The target is Immunity protein Imm1.

Target sequence: MSYDLAVWEGDHPVDDKDARRTFRVLCDRYVNTEVEHPPTERIAAYVAALLERWCDLTEDVDETSPWSTGPLIGEASGPFVYFPMQWSRAEEASAYAATLADSMGLVCFDPQQNRLRP

Starting nanobody, numbered sequentially along the chain: QVQLVESGGALVQPGGSLRLSCAASGFTFRYYIDSWYRQAPGKEREWVAAILSSGSIISYEDSVKGRFTISRDDARNTVYLQMNSLKPEDTAVYYCARAEGDEEVPRSYWGQGTQVTVSS

All structures and binding outcomes here are computed predictions, and none was measured in an experiment.

## Mutant 1: positions 31, 33 and 57

The first mutant combined Tyr31Asn, Ile33Trp and Ile57Val, and predicted affinity fell far below that of the starting nanobody, which remained the reference. Binder Tyr31 had rested against target Arg53, Ile33 against target Leu100 and Ser103, and Ile57 against an alanine-rich stretch of target helix. The mutant could not be placed reliably, so its own contacts were unknown.

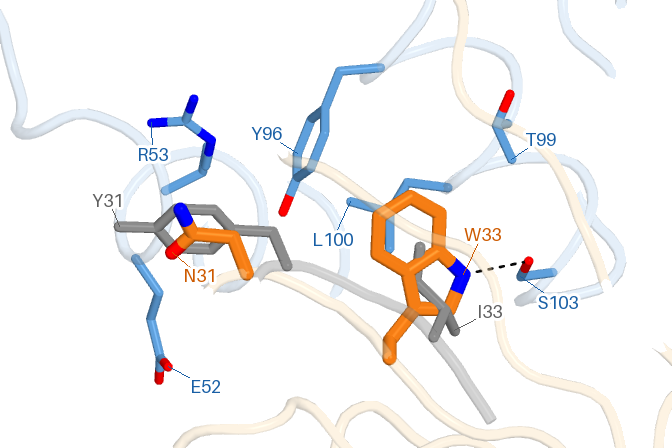
Ile33Trp and Tyr31Asn near target Arg53, Leu100 and Ser103, with old side chains in gray, new ones in orange and target residues in blue. Dashes in these pictures mark polar contacts in a single prediction; some don't hold up in repeat predictions, and the text doesn't count them.

## Mutant 2: positions 33, 35 and 57

Ile33Leu, Ser35Asp and Ile57Ser were together predicted to be very harmful, leaving no dependable pose. Binder Ser35 had hydrogen-bonded to the backbone of target Ser103, while Ile57 had covered target Ala45, Ala48, Ala49 and Glu52. Adding a charge at the first site or removing hydrophobic surface at the second could have been costly.

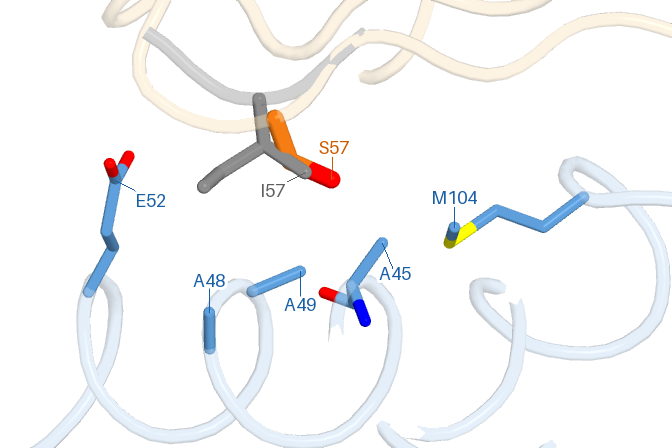
Ile57Ser overlaid on the reference pose, beside target Ala45, Ala48 and Ala49.

## Mutant 3: positions 59 and 104

With Ser59Glu and Glu104His, predicted affinity decreased sharply. Binder Ser59 had only grazed target Arg42 and Met104, and Glu104 had sat near the similarly charged target Glu91. Any relief from that repulsion was not enough to give the pair a clear binding position.

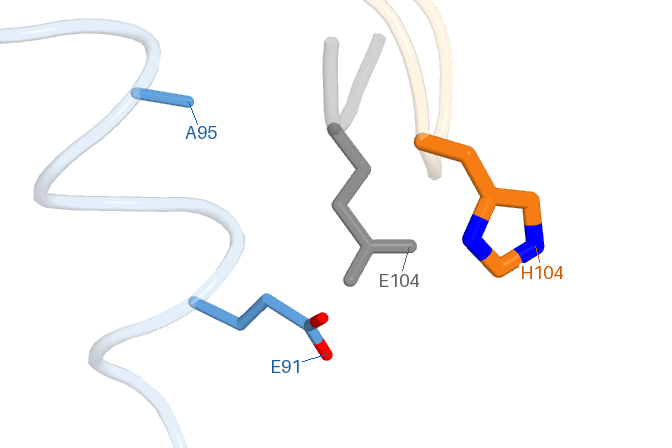
Glu104His overlaid on the reference pose, near target Glu91 and Ala95.

## Mutant 4: positions 54, 56 and 103

Ser54His, Ser56Tyr and Glu103Met greatly lowered predicted affinity. Binder Ser54 had hydrogen-bonded to target Glu52, which Ser56 also brushed, while binder Glu103 had no lasting partner. Two rings may have crowded the space the serines occupied, but the new pose was too uncertain to tell.

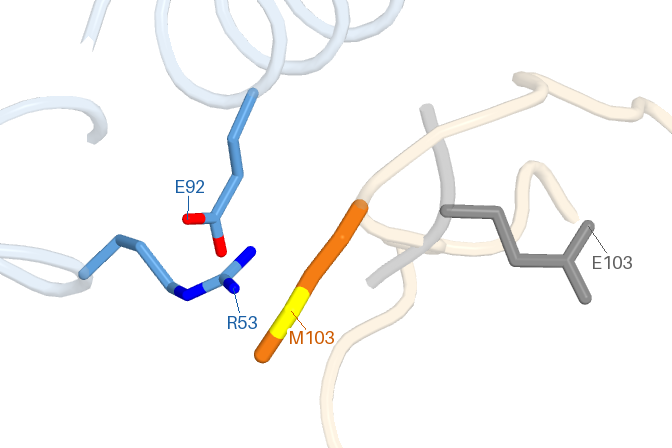
Glu103Met with target Arg53 and Glu92.

## Mutant 5: positions 57 and 106

Pairing Ile57Pro with Pro106Gln was predicted to be strongly harmful. It altered two packing sites, binder Ile57 on the target's alanines and binder Pro106 on target Ala95 and Thr99. No reliable complex emerged to show which mattered more.

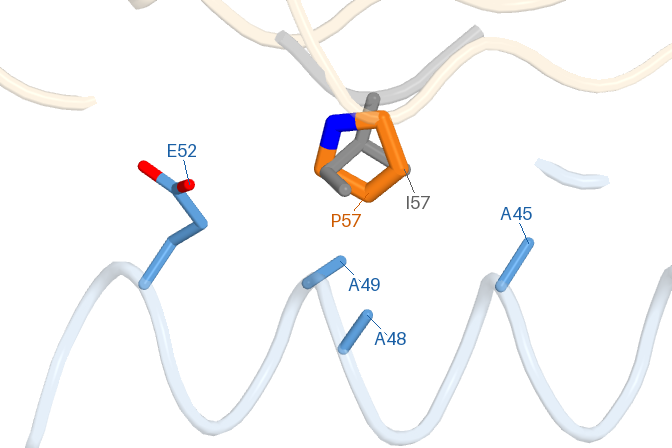
Ile57Pro with target Ala45, Ala48, Ala49 and Glu52.

## Mutant 6: positions 57 and 59

Ile57Tyr and Ser59Tyr brought a large decrease in predicted affinity and left the pose unresolved. Alanines allow a partner to approach a helix closely, as binder Ile57 had done. Tyrosines there and at the lightly engaged binder position 59 may have been too bulky for that fit.

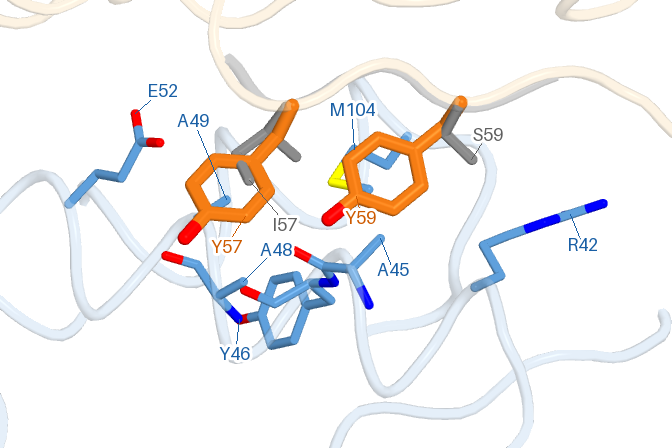
Ile57Tyr and Ser59Tyr overlaid on the reference pose, near target Arg42, Ala45, Ala49 and Met104.

## Mutant 7: positions 54 and 106

Next came Ser54Arg with Pro106Val, a combination predicted to be very harmful. Arginine could in principle have replaced the serine's hydrogen bond to target Glu52 with a salt bridge, and valine could have kept the proline's nonpolar contact. There was no trustworthy pose to support either idea.

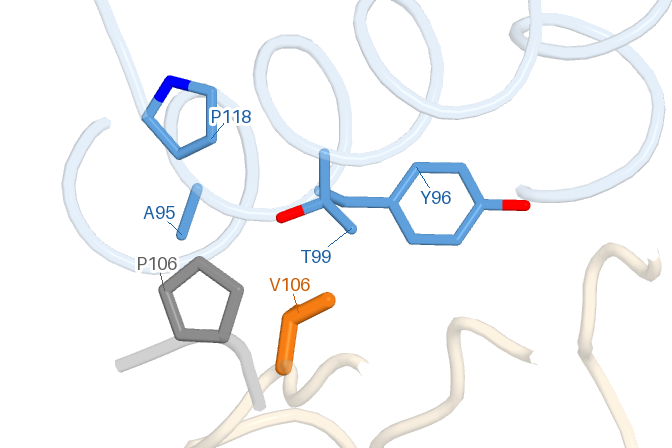
Pro106Val with target Ala95, Tyr96, Thr99 and Pro118.

## Mutant 8: positions 31 and 57

After Tyr31Phe and Ile57Thr, predicted affinity dropped steeply. These modest changes removed a hydroxyl from the ring that had met target Arg53 and added one where isoleucine had met the target's alanines. A polar group may suit that nonpolar patch poorly, though the mutant's contacts could not be determined.

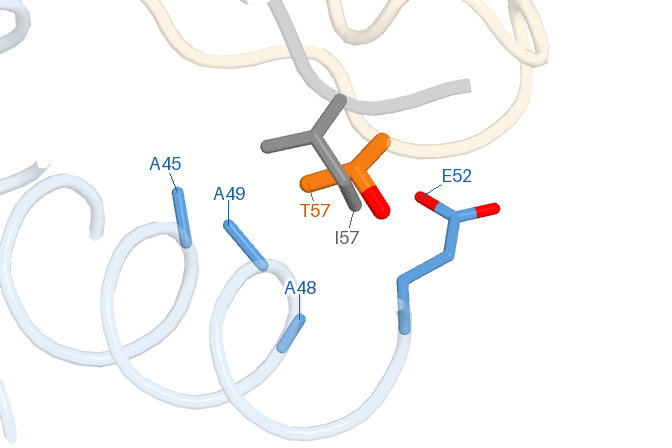
Ile57Thr with target Ala45, Ala48, Ala49 and Glu52.

## Mutant 9: positions 31 and 106

Tyr31Arg plus Pro106Val was predicted to do substantial harm. The pair swapped the ring beside target Arg53 for a positive charge and replaced the proline on target Ala95 and Thr99. Without a settled pose, contacts could not explain the loss.

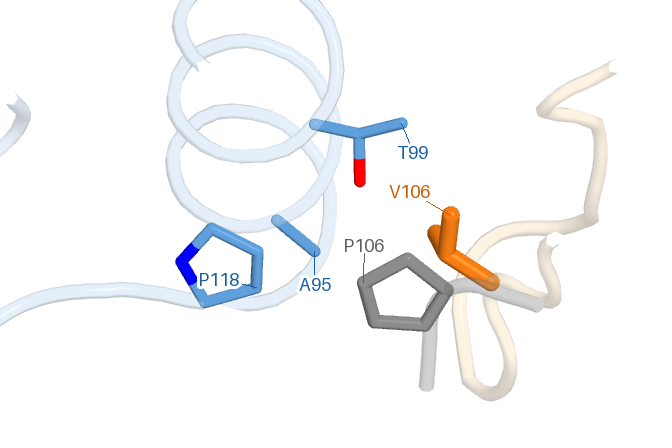
Pro106Val overlaid on the reference pose, near target Ala95, Thr99 and Pro118.

## Mutant 10: positions 35 and 54

Ser35Thr and Ser54Tyr cut predicted affinity severely, and the binder's placement became uncertain. Both serines had made hydrogen bonds, to the target's Ser103 backbone and Glu52 respectively. Their replacements kept a hydroxyl, but extra bulk or reach may have spoiled the geometry.

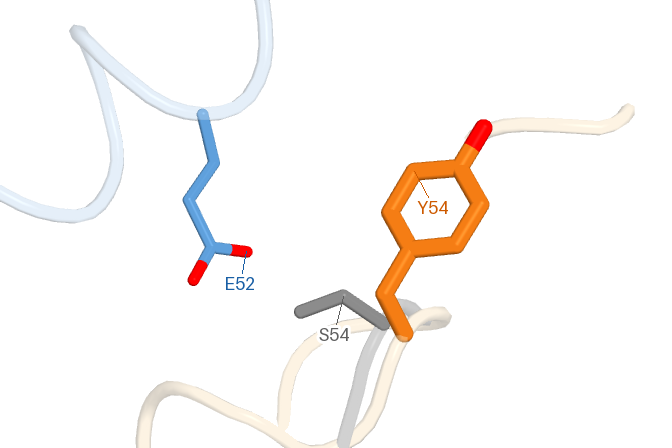
Ser54Tyr overlaid on the reference pose, beside target Glu52.

## Mutant 11: positions 31 and 104

The mutant carrying Tyr31Asp and Glu104Asn had much lower predicted affinity. On paper, it offered an opposite charge to target Arg53 and removed a like charge near target Glu91. It produced no convincing pose, so simple charge matching was a poor guide here.

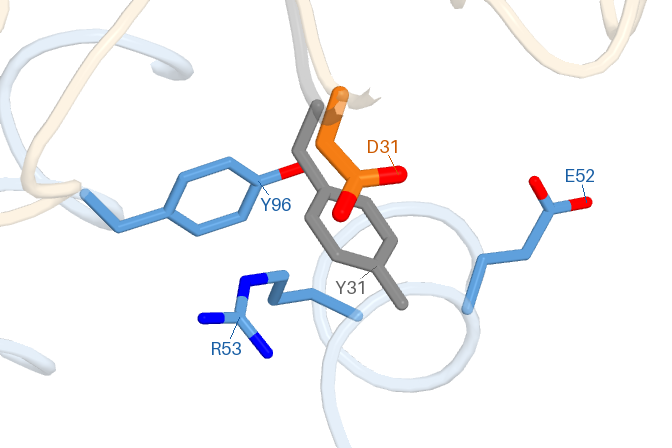
Tyr31Asp overlaid on the reference pose, near target Glu52, Arg53 and Tyr96.

## Mutant 12: positions 31 and 106

Combining Tyr31Asp with Pro106Tyr was predicted to be highly harmful. The original packing against target Arg53, Ala95 and Thr99 may have been disturbed, but the new complex was too ill-defined to confirm it.

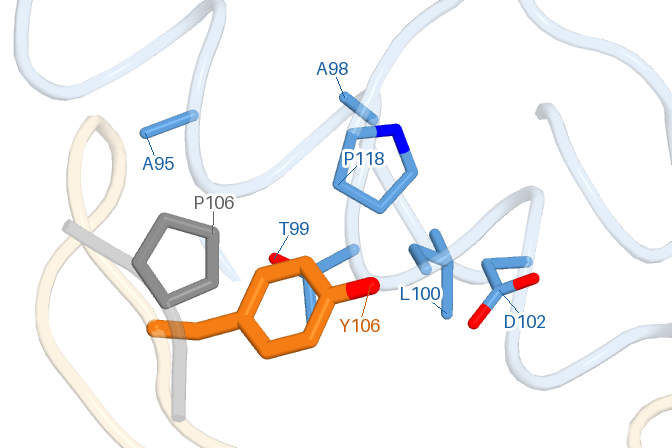
Pro106Tyr overlaid on the reference pose, near target Ala95, Thr99 and Pro118.

## Mutant 13: positions 57 and 106

Ile57Tyr and Pro106Gln greatly decreased predicted affinity, so the starting nanobody was still the reference. Compact nonpolar residues facing the target's alanine patch and Thr99 gave way to larger, more polar ones. These may have fitted badly, although no reliable pose was available to inspect.

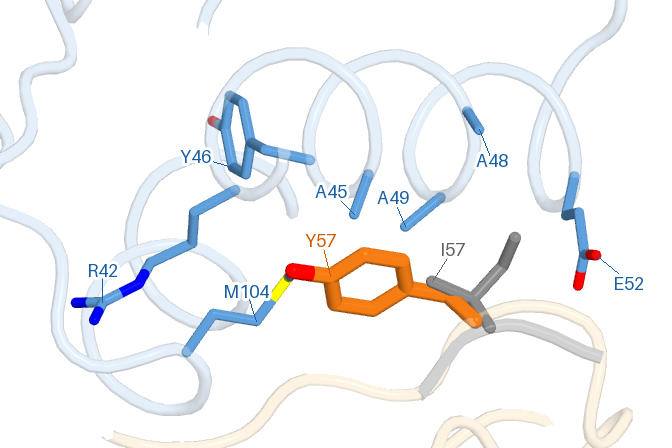
Ile57Tyr overlaid on the reference pose, beside target Ala45, Ala48 and Ala49.

## Mutant 14: positions 31 and 101

Tyr31Trp and Gly101Leu greatly increased predicted affinity, and this mutant became the reference. Binder Gly101 had only skimmed target Arg53 and Tyr96, whereas leucine nestled against target Tyr96, Thr99 and Leu100. Binder Trp31 kept the contact with target Arg53 and reached Glu52 as well. Nearby, binder Ile33 shifted from target Leu100 to Met104.

Covering a largely hydrophobic surface that glycine could not fill is a plausible source of the gain. Because the mutations arrived together, however, neither can take sole credit.

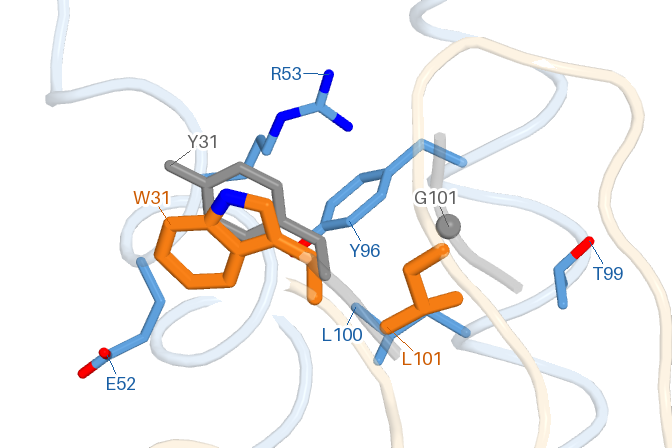
Gly101Leu and Tyr31Trp with target Glu52, Arg53, Tyr96, Thr99 and Leu100.

## Mutant 15: positions 33 and 101

Against the new reference, Ile33Phe and Leu101Tyr were predicted to be very harmful and were not kept. Binder Tyr101 held on to target Tyr96 but lost Thr99 and Leu100. Binder Phe33 retained target Ser103 and traded Met104 for Tyr96 and Leu100, while binder Leu52 lost contact with target Glu52. The two rings may have competed for a surface that leucine had covered neatly.

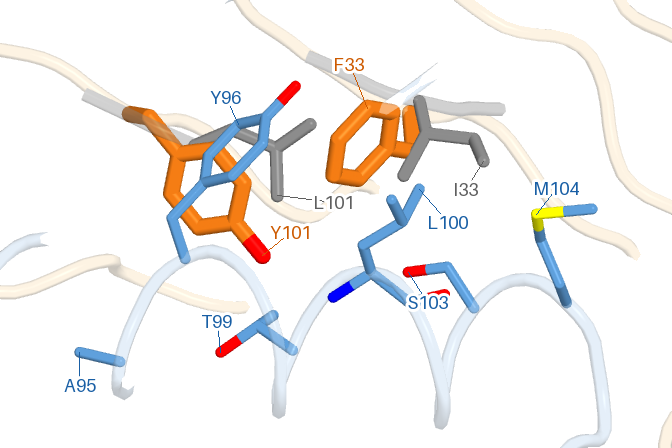
Leu101Tyr and Ile33Phe with target Tyr96, Thr99, Leu100, Ser103 and Met104.

## Mutant 16: positions 105 and 106

Val105Gln and Pro106Gly were predicted to be helpful, and both entered the reference. Binder position 105 had no stable target contact before or after, and glycine reduced the proline's packing on target Ala95 and Thr99 to a faint touch on Thr99.

The new contacts appeared elsewhere in the same loop, CDR3. Binder Asp102 formed a salt bridge with target Arg53, and binder Glu104 settled against target Glu91. Exchanging rigid proline for flexible glycine may have let the loop rearrange.

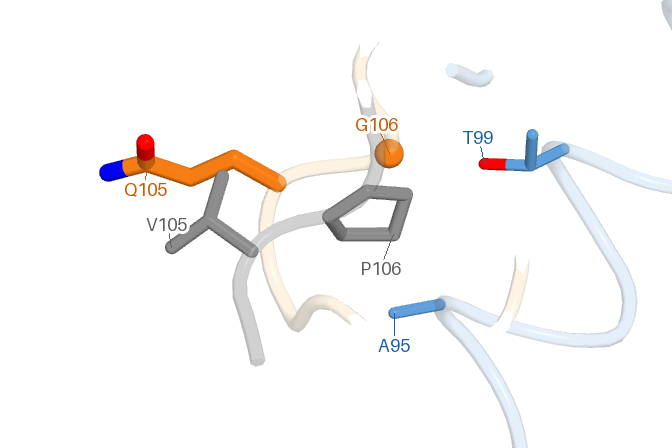
Pro106Gly and Val105Gln with target Ala95 and Thr99.

## Mutant 17: positions 31, 104 and 105

With Trp31Arg, Glu104Val and Gln105Glu, predicted affinity increased, making this the reference. Unlike the glutamine before it, binder Glu105 engaged the target, forming a salt bridge with Arg117 and lying against Ala95 and Pro118. Binder Val104 made no persistent contact, ending both the packing and the like-charge pairing with target Glu91.

Binder Arg31 still leaned on target Arg53 despite their shared positive charge, but lacked tryptophan's contact with target Glu52. Moving the negative charge one place along CDR3 may therefore have driven the gain, with the arginine merely tolerated.

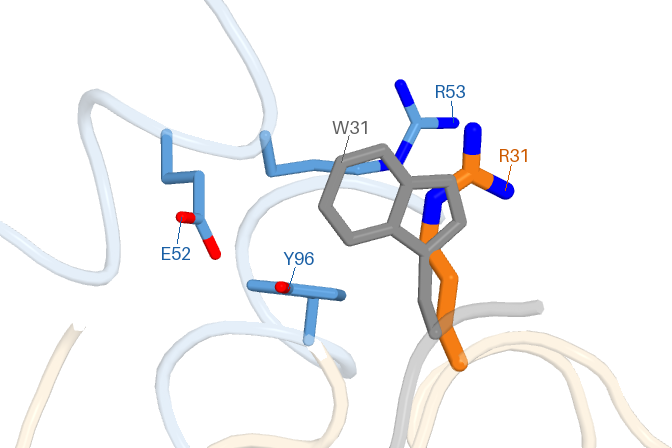
Trp31Arg with target Glu52, Arg53 and Tyr96.

## Mutant 18: positions 31 and 106

Arg31Asp and Gly106Arg sharply decreased predicted affinity, leaving the reference unchanged. Binder Asp31 lost touch with target Arg53 despite its opposite charge, perhaps because it was too short. In the reference, binder Gly106 now made a backbone hydrogen bond to target Thr99. Arginine replaced that bond with packing on target Ala95, Tyr96 and Thr99, which apparently did not make up for the losses.

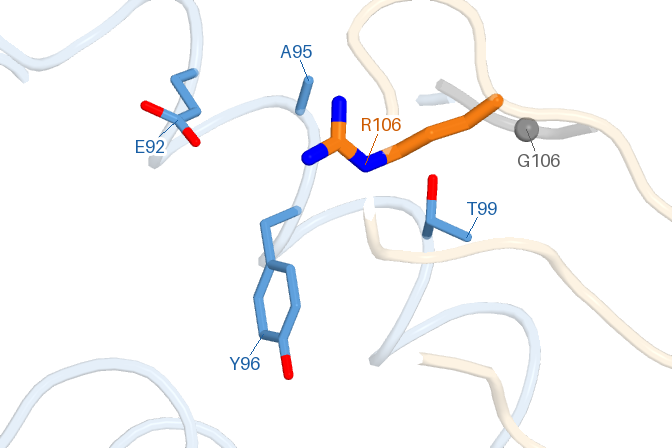
Gly106Arg near target Glu92, Ala95, Tyr96 and Thr99, with the reference overlaid on the mutant's pose.

## Mutant 19: positions 31 and 106

Arg31Asp with Gly106Leu was predicted to be strongly harmful and was discarded. Binder Asp31 again found no steady partner, and Leu106 lay against target Ala95 and Thr99 without glycine's hydrogen bond. Binder Leu101 also lost target Leu100, suggesting that a change at one point in the loop can unsettle packing further along it.

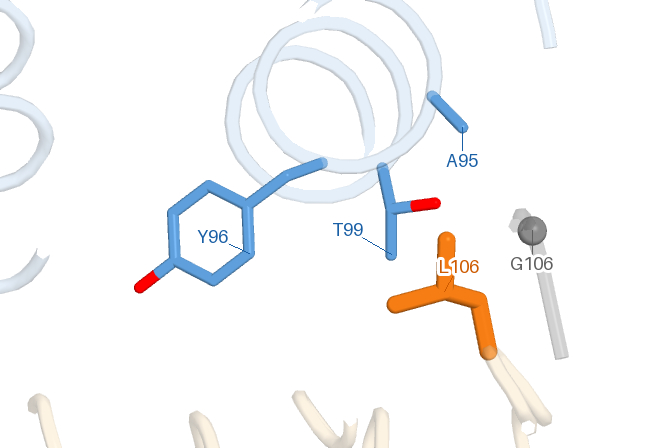
Gly106Leu near target Ala95, Tyr96 and Thr99, with the reference overlaid on the mutant's pose.

## The final design

Mutant 17 was the best overall, with a confidently modelled interface and predicted affinity far above the start. Its net mutations were Tyr31Arg, Gly101Leu, Glu104Val, Val105Glu and Pro106Gly.

Final sequence: QVQLVESGGALVQPGGSLRLSCAASGFTFRRYIDSWYRQAPGKEREWVAAILSSGSIISYEDSVKGRFTISRDDARNTVYLQMNSLKPEDTAVYYCARAELDEVEGRSYWGQGTQVTVSS

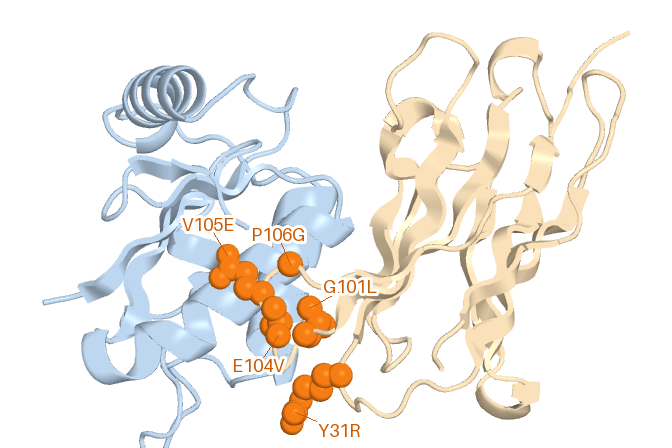
The final complex, with the target in pale blue, the binder in pale orange and side chains that differ from the start as orange spheres.

## What Imm1 wants from a binder

The predictions favored branched hydrophobic side chains against the target's helices: binder Ile57 on target Ala45, Ala48 and Ala49, Ile33 on target Ser103 and Met104, and Leu101 on target Tyr96, Thr99 and Leu100. Small polar residues supplied hydrogen bonds, from binder Ser35 to the target's Ser103 backbone and from binder Ser54 and Ser56 to target Glu52. Binder Trp47, Leu52 and Lys65 were never varied but also carried the interface. Trp47 covered target Arg42, Met104 and Gly105 and bonded to the Ser103 backbone, Leu52 met target Ala49, and Lys65 paired with target Glu41.

In the binder's CDR3, the favored combination was a neutral residue at 104, a glutamate at 105 to reach target Arg117, and a glycine at 106 whose backbone could bond to target Thr99. At binder position 31, every reference had a long or aromatic side chain that reached target Arg53.

The predictions argued against replacing binder Ile33, Ser35, Ser54 or Ile57, and against aspartate at 31, tyrosine at 101 or larger side chains at 106. Every mutant carried several mutations, so these preferences are inferences from combinations.